Designing a minibinder against a Halioxenophilus UPF0102 protein

The target is the UPF0102 protein GCM10025791_07840 from Halioxenophilus, or possibly one domain of it: MSLIKRFGLRRKAPVDTEVDTIKTGAQAEEFACHYLIRHKHTIVDRNWRCRRGEIDIIAKAPDSLIFVEVKFRSRQDYGTASEMVSASKQAKLINAAQHYLAKHPRYLNQPCRFDLFALQYDTNQTLQINWLKNAFTTS

The starting design is a 72-residue minibinder: DEKEYVMEKLDSLIDFMKELLEEGGKLSEKKLKELRDQFEYIISMLKKFGDKKAIKKYKKKFNKVMKKLEAQ

In silico complex, binder last:
């Protein structure tokens, strides 16, 4: 299933109809939620915060709980949309996830992972979607 | 089949909601809205197949569990 409309034609309405132009982080987050749902995930929570960090999306697959960071860039300034999560951001995400798990013990027996969901428009104004699973680990 | 794939998503959401109901406790309005938004998104995909009977079935299932969640 493709979430990116293939721009081979300059004026066909069906190519445009499903994807609104993303301009904000909130719109990118909503897009990411819908994408995850289409890929057999259930959204457990959004914009979950604690004192030491925040998590954009918490999602559940049949066999795992996923903590998702959403990145949106309106233009490609780098060679890759899968930019690494900084060590500082990783620490904040790990701390927030640990706090979340402490408050929701029903997930204690589920594997957990940290994903990066990167959205970026290329030079042709085509939305590129990079869902990097296991973007970092907690070891 | 694509229709069956969509129905699987509805089943998964409803199963998750039943898990929340069994856990107990009051859900925030934010959480209730997120469940409704997810349902509306998935049901919109099912509507594209024109199966009014399936749509009615899943709306009934969703509403039954949602009412119980709201009543906690």

Two binder helices lie against the target. On helix 1, Tyr5, Glu8 and Lys9 meet the target's Ile37, Arg38 and Lys40, Phe16 rests on its strand residues Thr42 and Val44, and Glu19 and Glu23 pair with its Lys60 and Arg106. On helix 2, Lys30, Lys31, Glu34 and Gln38 follow the target strand from Ile43 to Arg46, while Tyr41, Ile42 and Met45 cover the target helix bearing His34, Ile37 and Arg38. Every structure and outcome here comes from computation, not from an assay.

1. Problem: Does Leu35Tyr, on helix 2, give the target a stronger partner than the starting design? Solution: No, a weaker one is predicted. Leu35 has no steady target contact and the mutant has no reliable pose, so the contacts leave the loss unexplained.

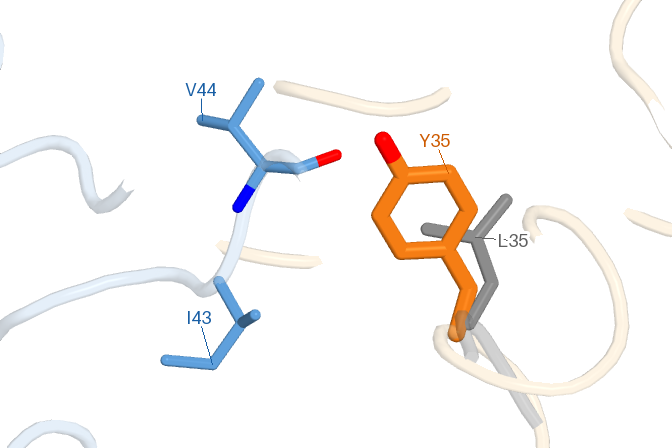
Leu35Tyr overlaid on the earlier pose near Ile43 and Val44, with the old side chain gray, the new one orange and target residues blue. Only one of the repeated predictions is pictured each time, with dashes for its possible hydrogen bonds; only those that persist from model to model count as bonds in the text.

2. Problem: Would Met45Glu, on helix 2, hurt how the binder sticks? Solution: No, likely no real effect. Met45 lies against the target's Arg38, whereas glutamate finds no lasting partner despite its complementary charge. The binder's Lys9 also shifts its packing from Ile37 to Lys40. The methionine contact seems dispensable, and the starting design stays.

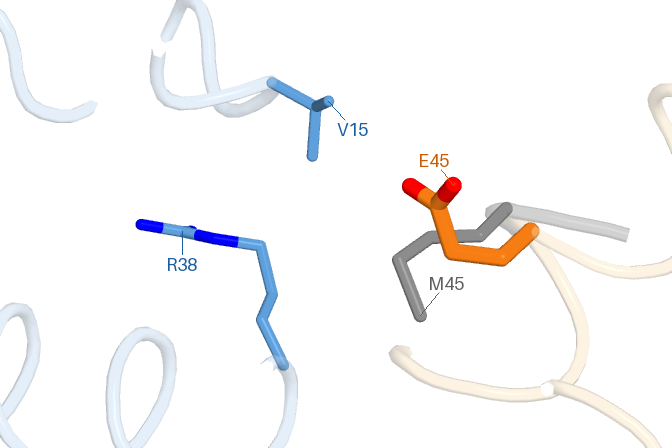
Met45Glu with the target's Val15 and Arg38.

3. Problem: Suppose Glu19Val and Tyr41Asn are introduced together. What happens to binding? Solution: It probably weakens greatly. Glu19 forms a salt bridge with the target's Lys60, while Tyr41 covers His34, Ile37 and Arg38 and hydrogen-bonds to the last. The mutant has no dependable pose. Losing the charge, the large ring or both could be responsible.

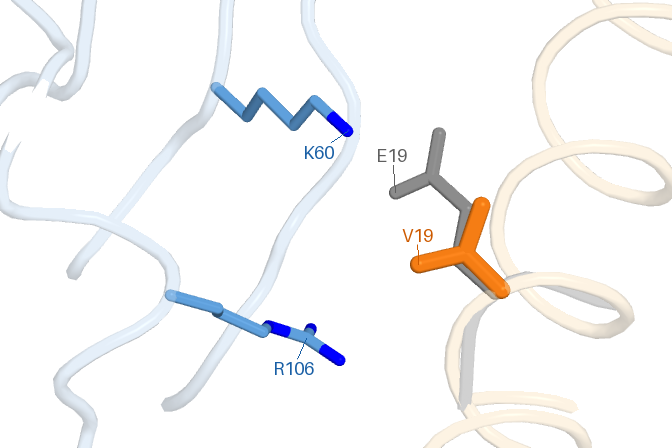
Glu19Val overlaid on the earlier pose, with the target's Lys60 and Arg106.

4. Problem: Does Lys9Tyr, on helix 1, make a stronger partner? Solution: No, a far weaker one is predicted. Lys9 lies along the target's Ile37 and Arg38, and with tyrosine the binder cannot be placed confidently. A broad, rigid ring may not fit where a flexible chain does.

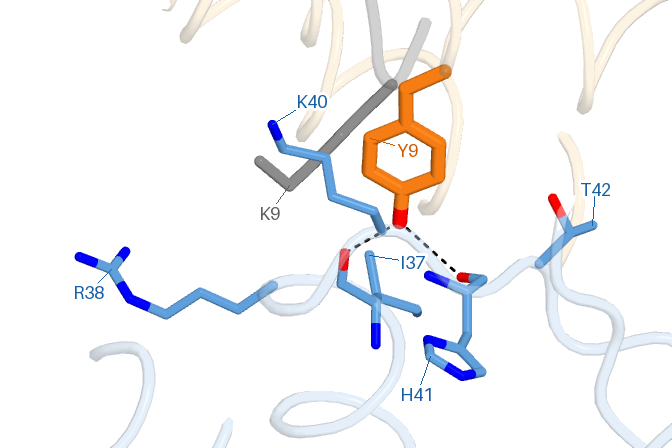
Lys9Tyr with the target's Ile37, Arg38, Lys40, His41 and Thr42.

5. Problem: Would Glu34Asn, on helix 2, hurt binding? Solution: No, it should actually help a great deal. Glu34 touches the target's Arg46 but puts a negative charge near Asp45. Neutral Asn34 hydrogen-bonds to the backbone of Ile43 instead. The binder's Lys30 gains a backbone bond to Asn47, while Lys31 loses one to Val44. Relief of repulsion and the new bonds plausibly explain the gain. This mutant becomes the best design so far.

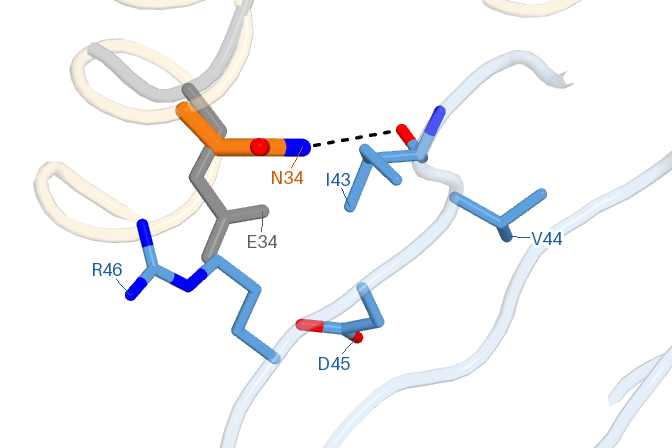
Glu34Asn beside the target strand from Ile43 to Arg46.

6. Problem: Suppose Lys31His and Asn34Lys are introduced on helix 2. What happens to binding? Solution: It probably weakens sharply. Lys31 pairs with the target's Asp45, and Asn34 bonds to the Ile43 backbone. Histidine is mostly uncharged and lysine lacks asparagine's short amide, so either could disrupt these contacts. No trustworthy pose emerges.

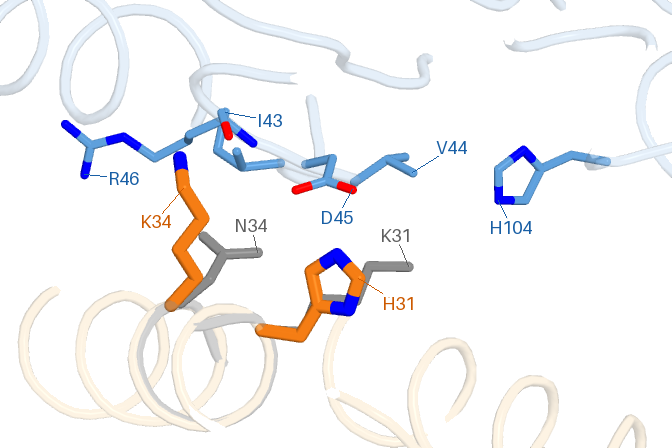
Lys31His and Asn34Lys overlaid on the earlier pose, with the target's Ile43 to Arg46 and His104.

7. Problem: Do Lys9Leu and Tyr41Ile give the target a stronger partner than the best design so far? Solution: Yes, a far stronger one is predicted. Lys9 packs against the target's Ile37 and Arg38 and bonds to their backbone, whereas Leu9 rests on Lys40. Ile41 keeps tyrosine's contacts with His34 and Ile37 but gives up Arg38. Elsewhere, the binder's Glu8 and Lys30 gain salt bridges to Lys40 and Asp45, Met45 settles on Arg38, and Phe16 leaves Lys60. Compact hydrophobic side chains may seat the helices better, though neither substitution can be credited alone. Both are carried forward with Asn34.

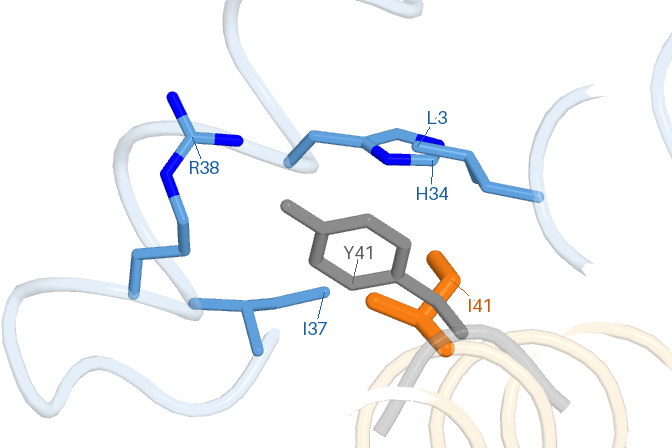
Tyr41Ile with the target's Leu3, His34, Ile37 and Arg38.

8. Problem: Would Tyr5Gln with Lys31His hurt binding? Solution: Yes, the pair is predicted to hurt badly. Tyr5 bonds to the backbone of the target's Arg38 and leans on Lys40, while Gln5 only grazes Lys40. His31 gains a hydrogen bond to Asp45, where Lys31 now only brushes Asp45 and His104. The lost tyrosine contacts are the likelier cause, but they are not tested separately.

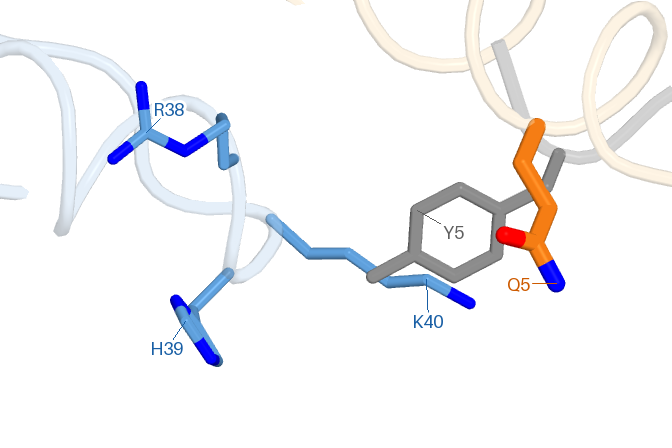
Tyr5Gln with the target's Arg38, His39 and Lys40.

9. Problem: Suppose Glu19Phe is introduced on helix 1. What happens to binding? Solution: It probably becomes much weaker. Glu19 now bridges the target's Lys60 and Arg106. Phenylalanine packs against Arg106 and Tyr107, and the binder's Glu23 adds packing on Arg106, but this apparently cannot replace two salt bridges.

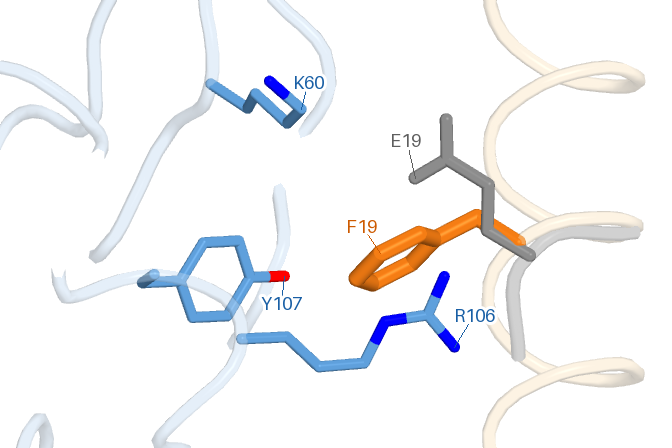
Glu19Phe with the target's Lys60, Arg106 and Tyr107.

10. Problem: Does Leu20Ile, on helix 1, make a stronger partner? Solution: No, a weaker one is predicted. Leu20 has no regular target contact, and Ile20 just brushes Arg106. The binder's Glu2 and Val6 pick up Pro14, and Phe16 picks up Lys60, so lost contacts are not the explanation. Isoleucine, branched close to the backbone, may suit the helix less well.

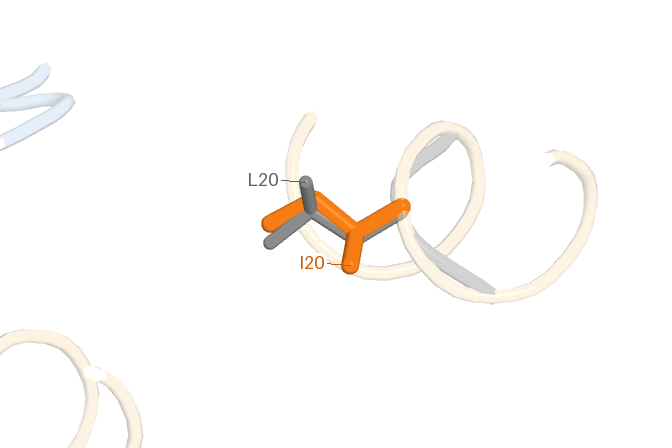
Leu20Ile with the old binder overlaid on the new pose and no target residue near enough to draw.

11. Problem: Would Gly25Glu, in the binder's loop, hurt binding? Solution: No, likely no real effect. Neither residue makes steady contact with the target, which may explain the tolerance, although the binder's Glu23 adds packing on Arg106. Gly25 is retained.

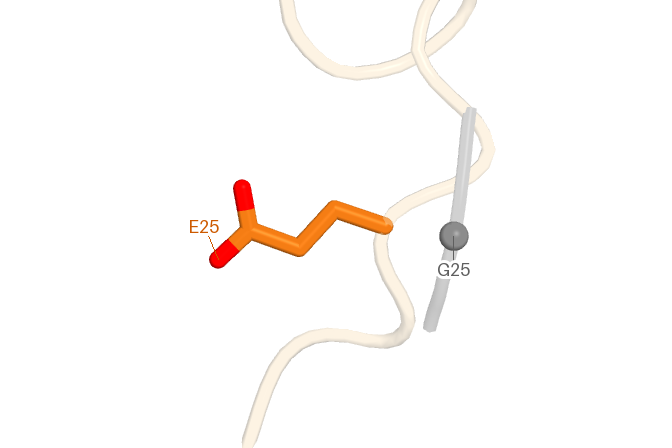
Gly25Glu, with no target residue near enough to draw.

12. Problem: Suppose Lys30Asn and Gln38Lys are introduced on helix 2. What happens to binding? Solution: It probably falls steeply. Lys30 pairs with the target's Asp45 and bonds to the backbone of Arg46 and Asn47. Gln38 packs against Ile37 and Ile43 and bonds to the Ile43 backbone. The mutant lacks a reliable pose, perhaps because both attachments to the strand are disturbed.

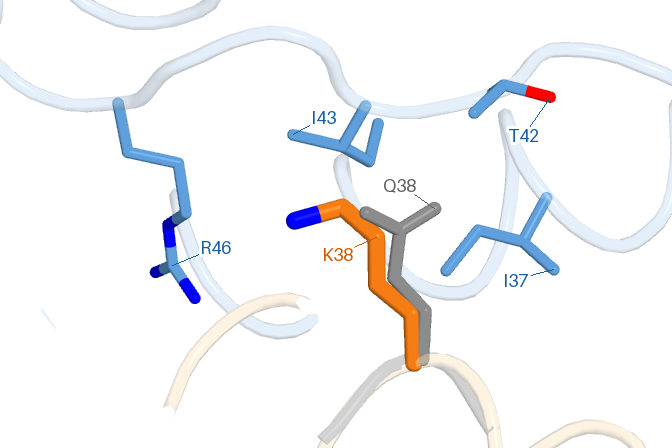
Gln38Lys overlaid on the earlier pose, with the target's Ile37, Thr42, Ile43 and Arg46.

13. Problem: Does Leu35Tyr make a stronger partner when added to the best design so far? Solution: No, an equivalent one is predicted. Leu35 has no steady partner, while Tyr35 bonds to the backbone of the target's Val44 and the binder's Phe16 gains Lys60. The extra contacts bring no clear benefit, so Leu35 stays. The contrast with mutant 1 suggests that a substitution's effect depends on the surrounding design.

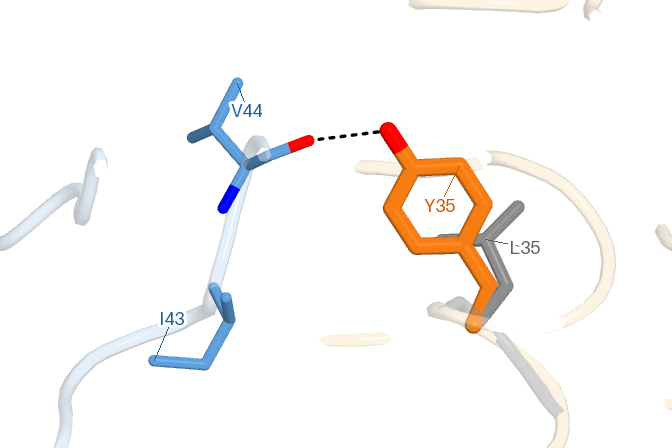
Leu35Tyr near the target's Ile43 and Val44, with the old binder overlaid on the new pose.

14. Problem: Would Glu8Arg with Lys30Tyr hurt binding? Solution: Yes, they are predicted to hurt greatly. Glu8 pairs with the target's Lys40, whereas Arg8 puts a like charge beside it. Tyr30 only skims Arg46 and Asn47, without lysine's backbone bonds or its salt bridge to Asp45. Both changes may contribute.

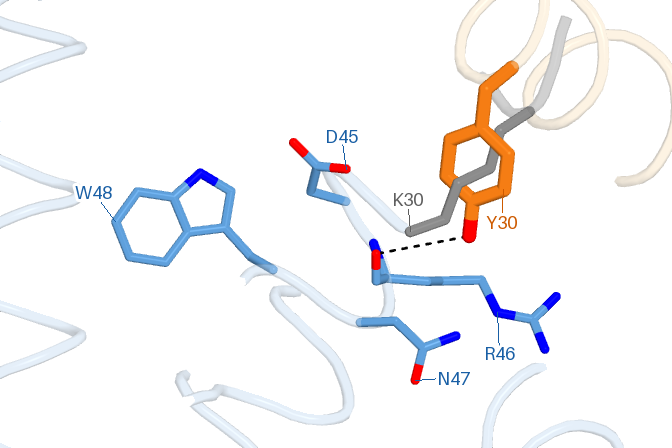
Lys30Tyr with the target's Asp45, Arg46, Asn47 and Trp48.

15. Problem: Suppose Leu13Arg and Gln38Met are introduced. What happens to binding? Solution: It probably weakens markedly. Leu13, on helix 1, lightly touches the target's Thr42, and a long, charged arginine might crowd that spot. Methionine cannot reproduce Gln38's hydrogen bond to the Ile43 backbone. With no credible pose, either explanation remains possible.

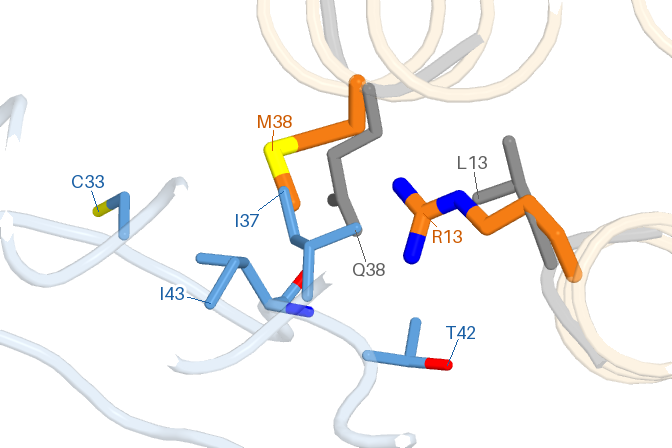
Leu13Arg and Gln38Met overlaid on the earlier pose, with the target's Cys33, Ile37, Thr42 and Ile43.

16. Problem: Does Phe16Ser, on helix 1, make a stronger partner? Solution: No, a far weaker one is predicted. Phe16 covers the target's Thr42 and Val44, and with small, polar serine no convincing pose is found. The ring appears to be a hydrophobic anchor.

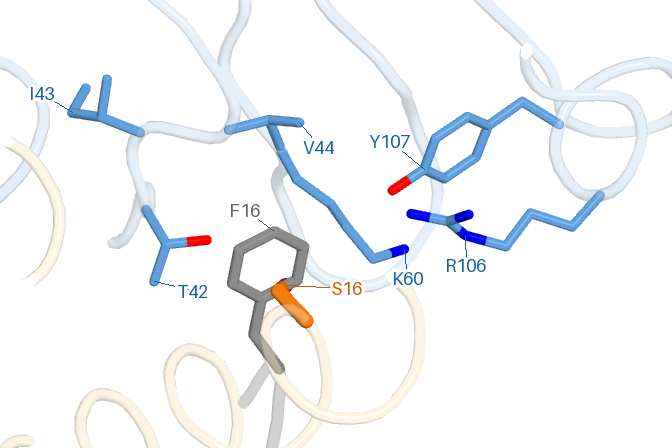
Phe16Ser with the target's Thr42 to Val44, Lys60, Arg106 and Tyr107.

17. Problem: Would Leu9Ala with Lys30Met hurt binding? Solution: Yes, a large loss is predicted. Ala9 gives up leucine's packing on the target's Lys40 and scarcely reaches Ile37. Uncharged Met30 keeps none of lysine's bonds to Asp45, Arg46 and Asn47. The binder's Glu23 adds packing on Arg106, apparently too little to compensate, and the two losses cannot be separated.

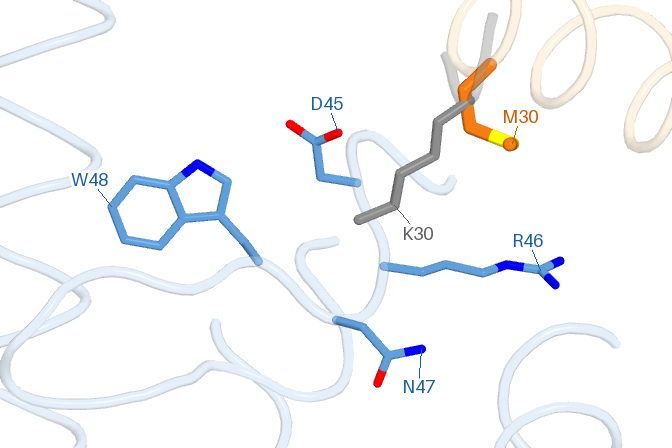
Lys30Met with the target's Asp45, Arg46, Asn47 and Trp48.

The best design overall is mutant 7, carrying Lys9Leu, Glu34Asn and Tyr41Ile. It has a confidently modelled interface and is predicted to bind far better than the start: DEKEYVMELLDSLIDFMKELLEEGGKLSEKKLKNLRDQFEIIISMLKKFGDKKAIKKYKKKFNKVMKKLEAQ

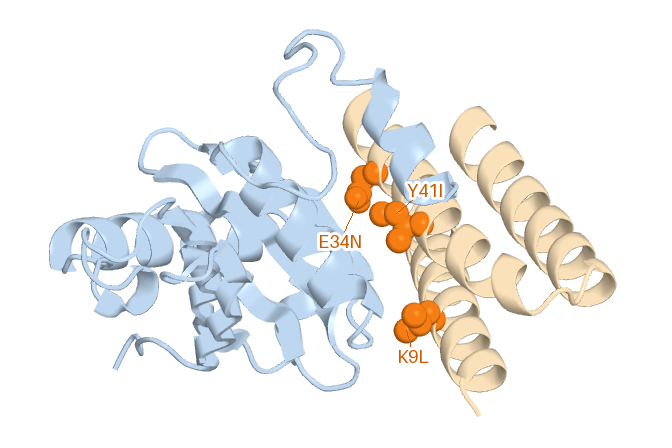
The final complex, with the target pale blue, the binder pale orange and side chains that differ from the start as orange spheres.

The predictions favor a binder with a large hydrophobic residue at 16 over the target's Thr42 and Val44, an acid at 19 between its Lys60 and Arg106, and a neutral amide at 34 bonding to its Ile43 backbone. Single substitutions support these three choices. Leucine at 9 and isoleucine at 41 are favored as a pair, packing on the target's Lys40, His34 and Ile37. Paired substitutions suggest, less directly, keeping the binder's Tyr5 and Glu8 beside Lys40, Lys30 at Asp45, and Gln38 against Ile37 and Ile43. Binder positions 25 and 45 tolerate glutamate. The predictions disfavor like charges near the target's Asp45 or Lys40, tyrosine at binder position 9, isoleucine at 20, and trading the salt bridges at 19 for packing.